The binding site on this Enterococcus DUF7336 domain-containing protein posed a mixed chemical problem. Its helices, strands and loops were rich in acidic side chains, interspersed with nonpolar and aromatic ones, so a binder had to accommodate charge while covering hydrophobic surface.

Target sequence: MKNMYVVMANALVEFPDRAEAHINLIGVFDSEEKAKKAVIDYSYHHVADEHKDVQAEMAEGIADACQIKMIQLNQMQSDLELDYEAY

Starting 94-residue minibinder: MKEEVKRLVAEFFRLFRQFSEEERREALEEFKRMAVEAFGLGPGDSAHALLERLLSAEPPQIREIASYVVRNLMKRDPERFIRVLEELVRRMAQ

This is the structural model for those sequences.
């Protein structure tokens, strides 16, 4: 059995008439170390063009909204729950 | 305190969604003004920069950017931030 690590980013997206839960798939990795690095890289990528005064706070918030789920390759995941929460 | 902030943020966005585009902008401007005053935020403060970023956010991102502001100010002084949110929501409900 080979463990895979799925990295996802959560967001609550606000529209004029509703809020929607959005989950973006960042990637699938064959080690936890690669998955953790992906969270860091994703957070940095999202703030690269932001003003430096907000970069650290936004990057921490983006990373907090990421989740890493361990799954097994070629196995159905019948009880995998995805976390969803914002302030 | 975290649960109280969640309720206040939810109420903020419930009211916010009922507002016109102009009223939404005014609500965000009022949030910035009240937070800046309550926390003594200068132009170089990261929270001030986050609040400015909030005012420039496109509508789908507003809640995301607001969450970064909430995270920052709750770390500084949760009780003070809750009072800011209580007053903001009260003004919006008028």
């Amino acid at each position: 059995m080979k463990n895979m690590y799925v990295v996802m980013a959560n967001a609550l997206v606000e529209f004029p008439d509703r809020a929607e839960a959005h989950i973006n798939l960042i990637g699938v990795f064959d080690s936890e170390e690669k998955a953790k690095k992906a969270v860091i890289d994703y957070s940095y990528h999202h703030v690269a063009d932001e003003h430096k005064d907000v970069q650290a706070e936004m990057a921490e918030g983006i990373a907090d909204a990421c989740q890493i789920k361990m799954i097994q390759l070629n196995q159905m995941q019948s009880d995998l729950e995805l976390d969803y929460e914002a302030y | 305190m975290k649960e109280e902030v969640k309720r206040l943020v939810a109420e903020f966005f419930r009211l916010f969604r009922q507002f016109s585009e102009e009223e939404r902008r005014e609500a965000l401007e009022e949030f910035k003004r009240m937070a800046v005053e309550a926390f003594g935020l200068g132009p170089g403060d990261s929270a001030h920069a986050l609040l400015e970023r909030l005012l420039s956010a496109e509508p789908p991102q507003i809640r995301e950017i607001a969450s970064y502001v909430v995270r920052n100010l709750m770390k500084r002084d949760p009780e003070r931030f809750i009072r800011v949110l209580e007053e903001l929501v009260r003004r919006m409900a008028q």

All structures and outcomes described here were computed, and none was measured experimentally. Each variant was compared with the parent sequence, meaning the best design up to that point. Mutated residues belong to the binder, and their contact partners to the target.

## Variant 1: position 24

Mutating arginine 24 to tyrosine was predicted to leave binding essentially unchanged. In helix 2, the arginine had rested against target Pro16, whereas the tyrosine made no lasting contact, suggesting a dispensable interaction. The parent sequence was retained.

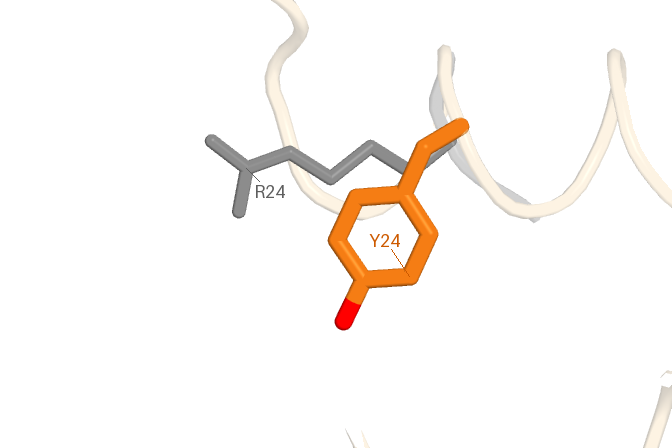
Arginine 24 to tyrosine, with the old binder overlaid on the new pose; old side chains are gray, new ones orange and target residues blue, though none lies close enough here. These views use one predicted model apiece and draw its polar contacts as dashes; a bond that most other predictions lack is treated as absent in the text.

## Variant 2: position 53

Changing arginine 53 to methionine was predicted to weaken binding. This helix 3 arginine had formed a salt bridge with target Glu50, which neutral methionine cannot do. The variant could not be placed reliably on the target and was discarded.

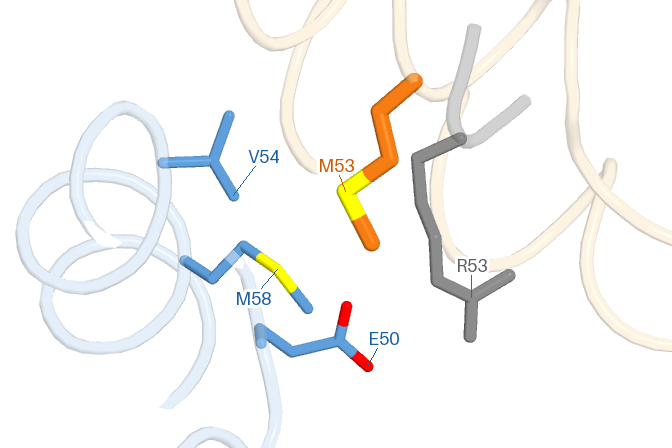
Arginine 53 to methionine, with target Glu50, Val54 and Met58.

## Variant 3: positions 71 and 75

Together, arginine 71 to asparagine and lysine 75 to glutamine were predicted to destabilize the complex. In helix 4, Arg71 had paired with target Glu60 and Asp64, and Lys75 with Glu57 and Glu60. No dependable pose emerged, plausibly because neutral amides left this acidic cluster uncompensated. Neither was kept.

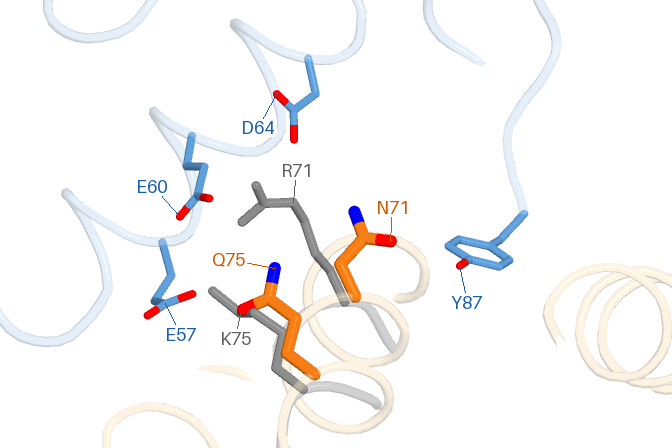
Arginine 71 to asparagine and lysine 75 to glutamine, with target Glu57, Glu60, Asp64 and Tyr87.

## Variant 4: position 50

The mutation leucine 50 to phenylalanine was predicted to weaken binding severely. Leucine, in helix 3, had nestled against target Val54 and Glu57. The variant's binding mode was uncertain, perhaps because a rigid ring did not fit there, and leucine stayed.

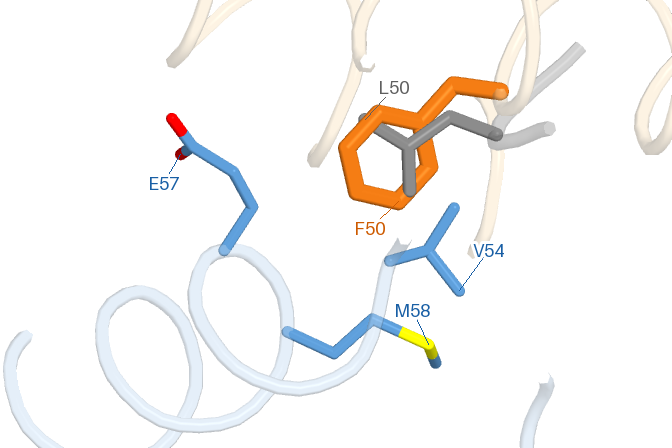
Leucine 50 to phenylalanine, with target Val54, Glu57 and Met58.

## Variant 5: positions 60 and 63

Combining proline 60 to leucine with arginine 63 to glutamate was predicted to stabilize the complex greatly. The loop proline had only grazed the target, but leucine lay against Glu14, Phe15 and Pro16. At the start of helix 4, Glu63 gave up the arginine's salt bridge to target Glu14 but hydrogen-bonded to Tyr87 and, through its backbone, to Glu14.

Binder Glu64 gained a backbone bond to the same glutamate, while binder Arg17 lost its salt bridge there. Closer packing and hydrogen bonding apparently outweighed the proximity of like charges. This variant became the parent sequence.

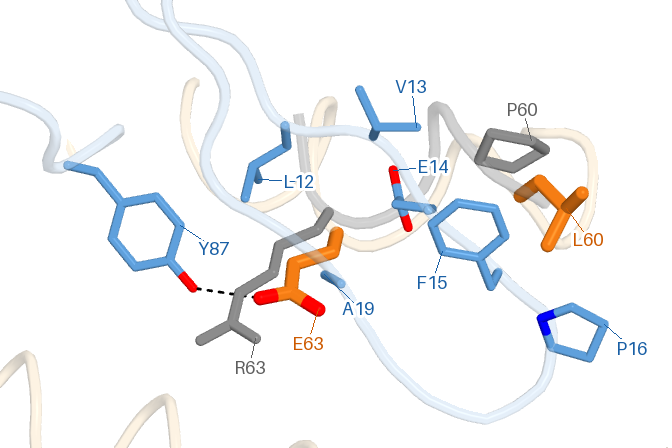
Proline 60 to leucine and arginine 63 to glutamate, with target Leu12, Glu14, Phe15, Pro16 and Tyr87.

## Variant 6: positions 61 and 65

Glutamine 61 to leucine, paired with isoleucine 65 to valine, was predicted to destabilize the complex markedly. Either residue at loop position 61 merely brushed target Glu14, and valine lost the isoleucine's faint contact with Met58. Binder Ala49 also left target Asp53. These small shifts did not readily explain the penalty, and both mutations were dropped.

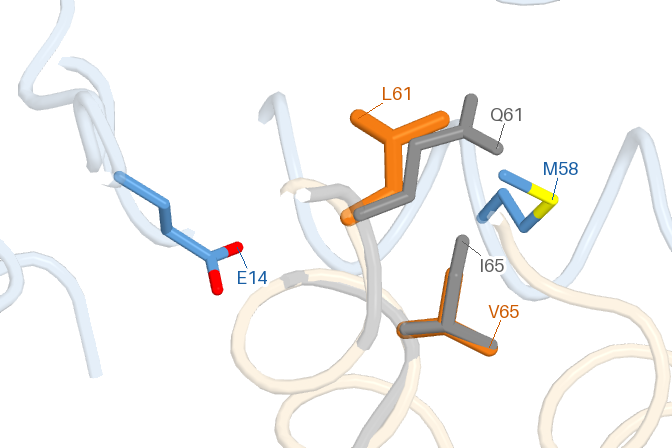
Glutamine 61 to leucine and isoleucine 65 to valine, with target Glu14 and Met58.

## Variant 7: positions 44 and 73

Introducing glycine 44 to aspartate and leucine 73 to phenylalanine was predicted to weaken binding. Neither the loop position nor the helix 4 position engaged the target before or after. Binder Arg17 lost contact with target Asp17, but the cause remained unclear. The parent sequence stood.

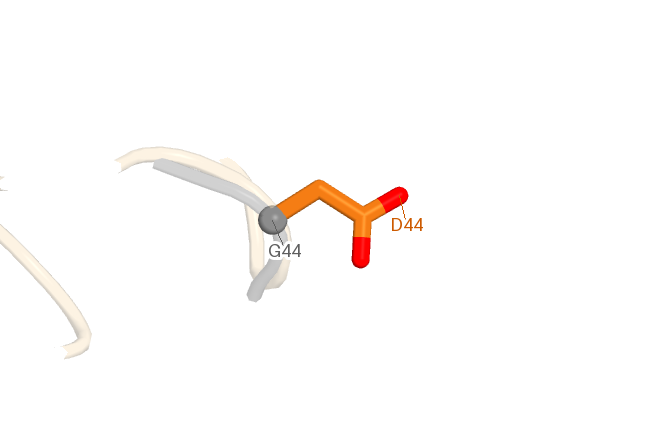
Glycine 44 to aspartate, with no target residue near enough to draw.

## Variant 8: positions 17 and 71

With arginine 17 to serine and arginine 71 to histidine, binding was predicted to weaken sharply. Serine, in helix 1, no longer reached target Asp17. Histidine hydrogen-bonded to target Asp64 but lacked the salt bridges to it and Glu60. Lost positive charge at either position may have been responsible, and both arginines were retained.

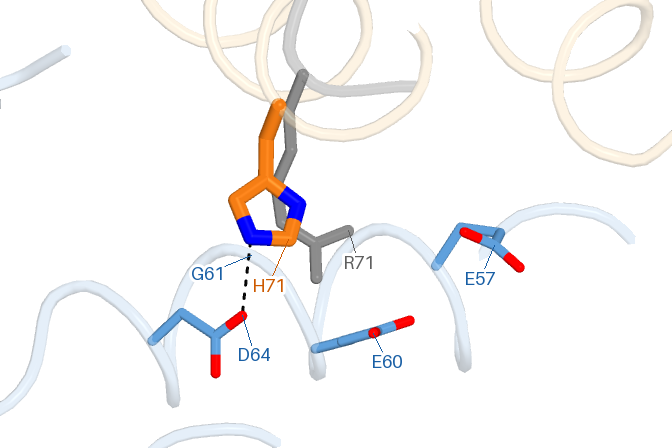
Arginine 71 to histidine, with target Glu57, Glu60, Gly61 and Asp64.

## Variant 9: positions 59 and 62

Proline 59 to phenylalanine and isoleucine 62 to valine were jointly predicted to strengthen binding. The loop proline had skimmed target Glu14, whereas phenylalanine settled against Pro16, and position 62 remained marginal. Aromatic rings pack well on proline, a possible explanation, although the mutations were not separated. Both entered the parent sequence.

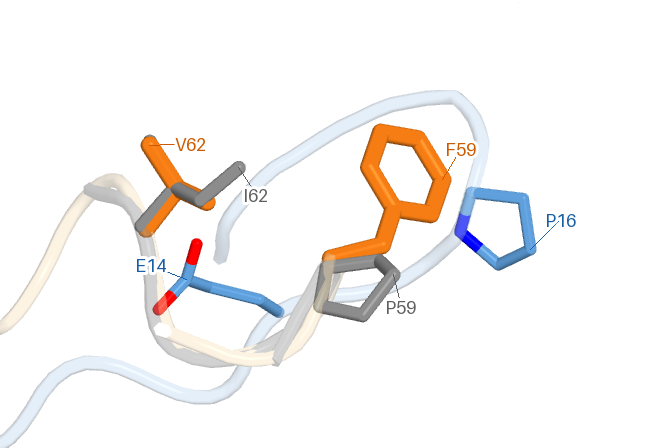
Proline 59 to phenylalanine and isoleucine 62 to valine, with target Glu14 and Pro16.

## Variant 10: positions 6 and 59

Lysine 6 to phenylalanine, together with phenylalanine 59 to asparagine, was predicted to destabilize the complex substantially. In helix 1, the new ring touched target Glu85 and Tyr87 but forfeited the Glu85 salt bridge. Asparagine lost the packing on target Pro16. Either loss could have mattered, and the pair was rejected.

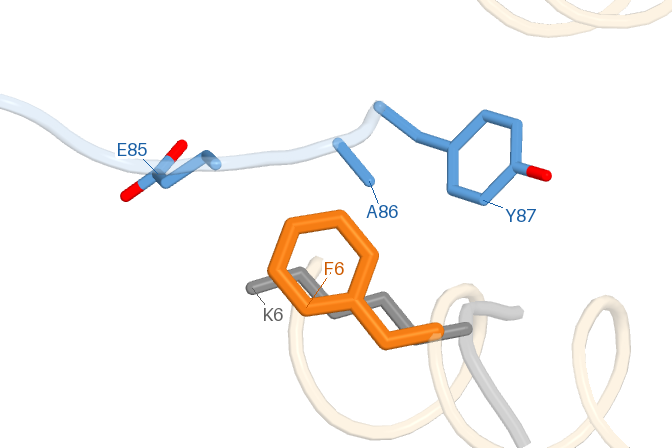
Lysine 6 to phenylalanine, with target Glu85, Ala86 and Tyr87.

## Variant 11: positions 60 and 68

Mutating leucine 60 to arginine and tyrosine 68 to alanine was predicted to weaken binding greatly. Leucine had covered target Glu14 to Pro16, and the helix 4 tyrosine had covered Met58, Gly61 and Ile62. No credible pose remained, probably reflecting disrupted nonpolar packing. Neither was adopted.

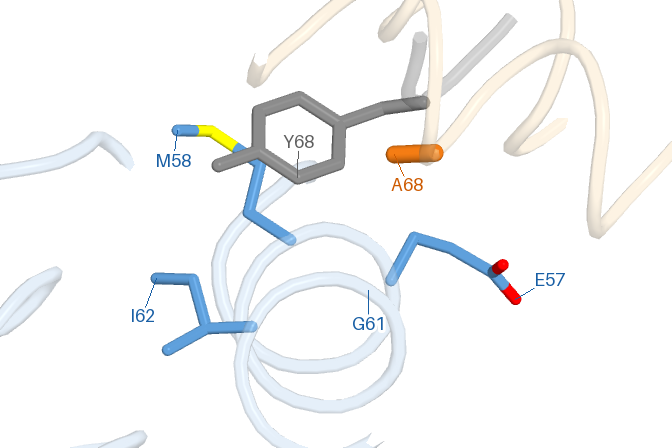
Tyrosine 68 to alanine, with target Glu57, Met58, Gly61 and Ile62.

## Variant 12: position 49

Changing alanine 49 to asparagine had no appreciable predicted effect on binding. Both side chains sat against target Asp53 from helix 3, suggesting room for a modest polar group. Alanine was kept.

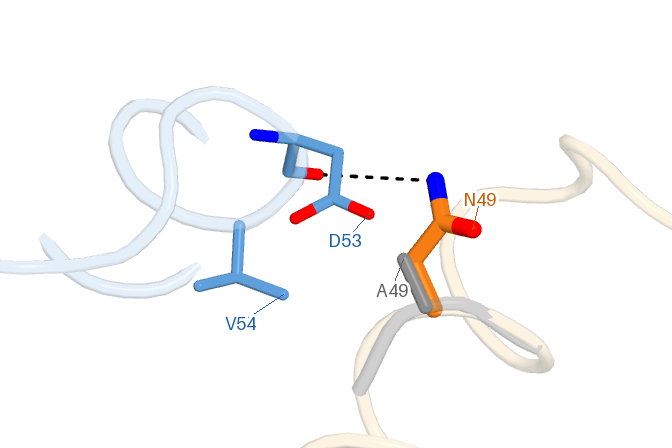
Alanine 49 to asparagine, with target Asp53 and Val54.

## Variant 13: positions 68 and 71

The combination of tyrosine 68 to phenylalanine and arginine 71 to phenylalanine was predicted to destabilize the complex severely. It removed the tyrosine hydroxyl and the charge that had engaged target Glu57, Glu60 and Asp64. The charge seemed the likelier cause, but the pose was too uncertain to tell. The variant was set aside.

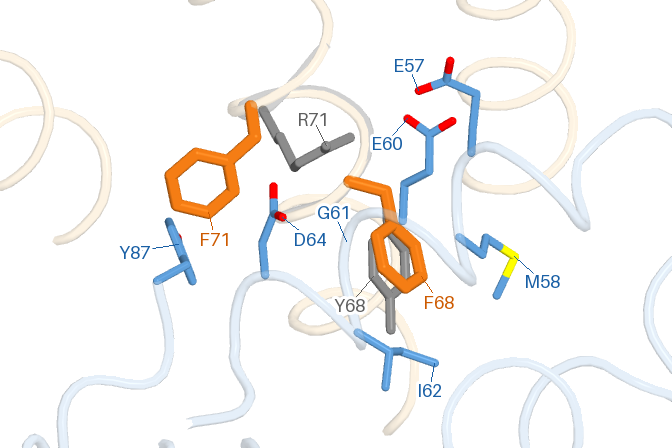
Tyrosine 68 and arginine 71 to phenylalanine, overlaid on the earlier design's pose, with target Glu57, Met58, Glu60, Ile62 and Asp64.

## Variant 14: position 63

Reverting glutamate 63 to arginine was predicted to weaken binding substantially. The salt bridge to target Glu14 returned, but the backbone bonds from binder positions 63 and 64 disappeared, and binder Leu60 withdrew from target Glu14 and Pro16. This single mutation showed that glutamate was preferred here, apparently for the geometry it allowed. Glu63 remained.

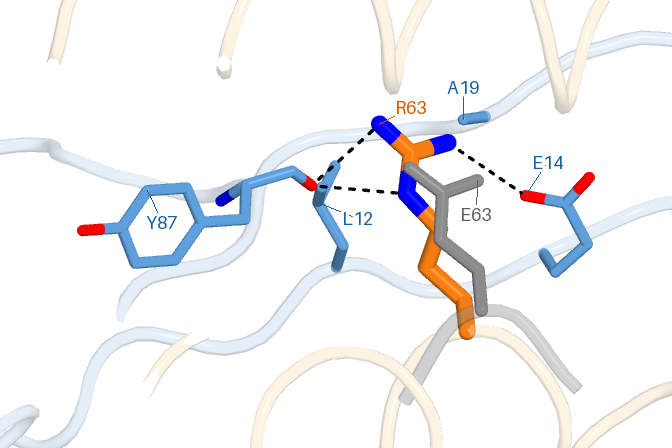
Glutamate 63 to arginine, with target Leu12, Glu14, Ala19 and Tyr87.

## Variant 15: positions 63 and 64

Glutamate 63 to serine plus glutamate 64 to valine was predicted to destabilize the complex considerably. Serine hydrogen-bonded to target Glu14 but lost Leu12, and valine lacked the backbone bond to Glu14. Removing like charges evidently did not compensate, so both glutamates stayed.

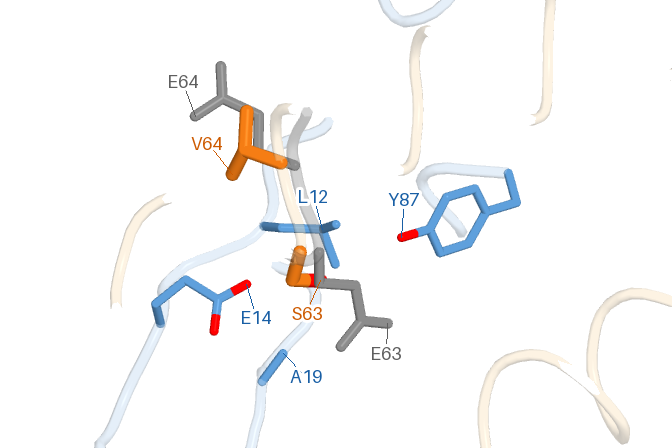
Glutamate 63 to serine and glutamate 64 to valine, with target Leu12, Glu14, Ala19 and Tyr87.

## Variant 16: position 26

Mutating glutamate 26 to arginine was predicted to strengthen binding. Neither residue made a persistent target contact from helix 2, so contacts offered no explanation. Longer-range attraction to the acidic target was one possibility. The mutation joined the parent sequence.

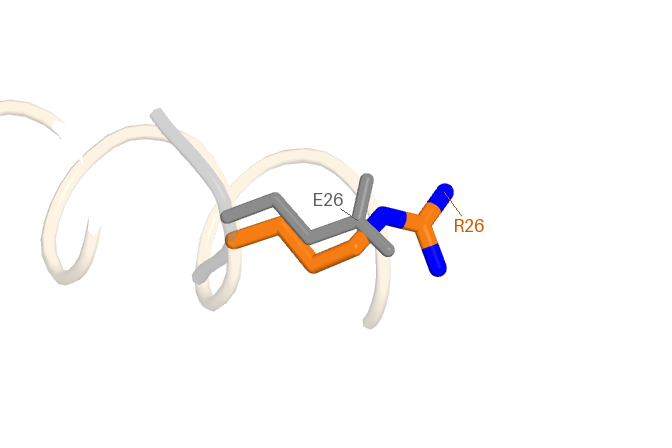
Glutamate 26 to arginine, with no target residue within drawing range.

## Variant 17: positions 6 and 53

Exchanging lysine 6 to arginine and arginine 53 to lysine was predicted to weaken binding markedly. The salt bridges to target Glu85 and Glu50 survived, and Arg6 added a bond to the Tyr87 backbone. However, Lys53 no longer packed against Glu50, and binder Glu63 lost its packing on Tyr87. Charge alone seemed insufficient, and the exchange was discarded.

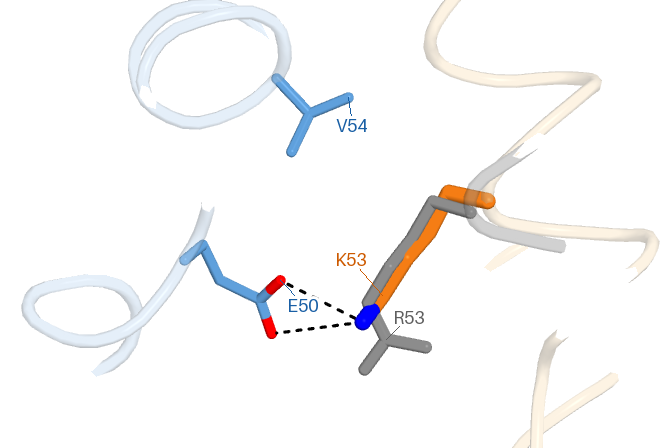
Arginine 53 to lysine, with target Glu50 and Val54.

## Variant 18: positions 60 and 63

Leucine 60 to isoleucine, combined with glutamate 63 to methionine, was predicted to destabilize the complex greatly. Isoleucine only grazed target Glu14. Methionine touched target Leu12 and Ala19 but lost the hydrogen bonds to Glu14 and Tyr87, and the backbone bond from binder Glu64 vanished too. Hydrophobicity apparently could not replace fit, and neither mutation was retained.

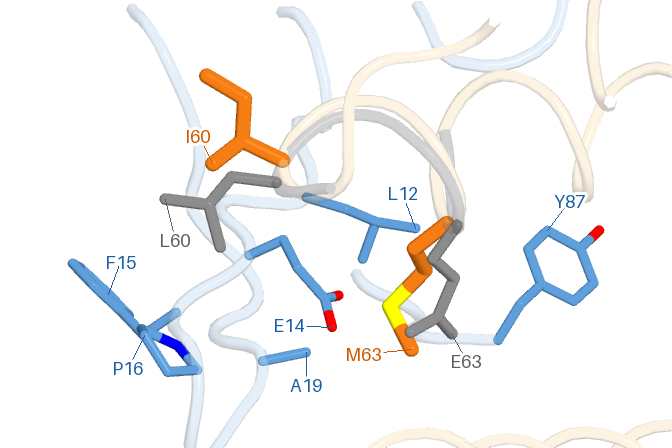
Leucine 60 to isoleucine and glutamate 63 to methionine, with target Leu12, Glu14, Pro16, Ala19 and Tyr87.

## Variant 19: positions 64 and 71

With glutamate 64 to asparagine and arginine 71 to lysine, binding was predicted to weaken sharply. Asparagine kept the backbone bond to target Glu14 but traded a hydrogen bond with His46 for one with the Leu12 backbone. Lysine turned to the target's Gly61 backbone and Tyr87, abandoning the salt bridges, perhaps because it lacks arginine's broad guanidinium group. The pair was rejected.

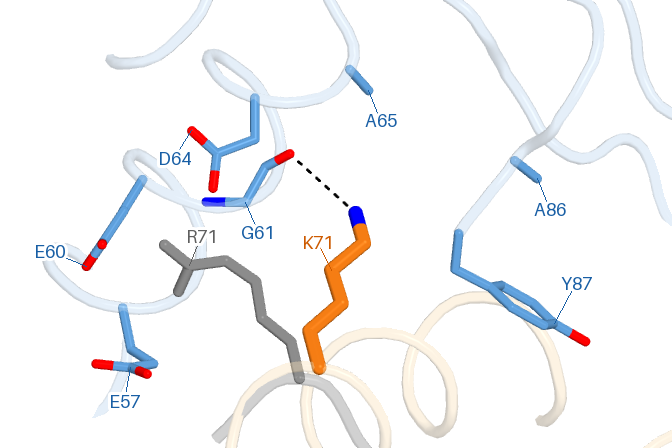
Arginine 71 to lysine, with target Glu57, Glu60, Gly61, Asp64 and Tyr87.

## Final design and target preferences

Variant 16 was the best overall and was predicted to bind far more strongly than the starting design, with a confidently modelled interface. It carried Arg26, Phe59, Leu60, Val62 and Glu63.

Final sequence: MKEEVKRLVAEFFRLFRQFSEEERRRALEEFKRMAVEAFGLGPGDSAHALLERLLSAEFLQVEEIASYVVRNLMKRDPERFIRVLEELVRRMAQ

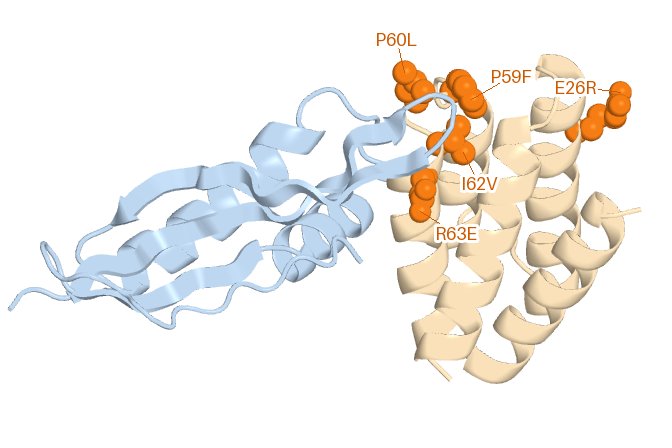
The final complex, with the target pale blue, the binder pale orange and side chains differing from the start as orange spheres.

The predictions favored nonpolar packing by binder Phe59 and Leu60 around target Pro16, Leu50 against Val54, and Tyr68 over Met58, Gly61 and Ile62. They favored positive charge from binder Arg53 toward target Glu50, Arg71 toward Glu57, Glu60 and Asp64, and Lys6 toward Glu85. Beside target Glu14, they preferred binder Glu63 and Glu64, whose backbones hydrogen-bonded to it. Away from the interface, arginine was favored at position 26.

Single mutations argued against phenylalanine at binder position 50, methionine at 53 and arginine at 63. Paired mutations, less conclusively, argued against replacing Leu60, Tyr68 or Arg71, even conservatively. Overall, the predictions favored complementing the acidic helix and loops, but not forcing a salt bridge to target Glu14 at the expense of close packing and backbone hydrogen bonds.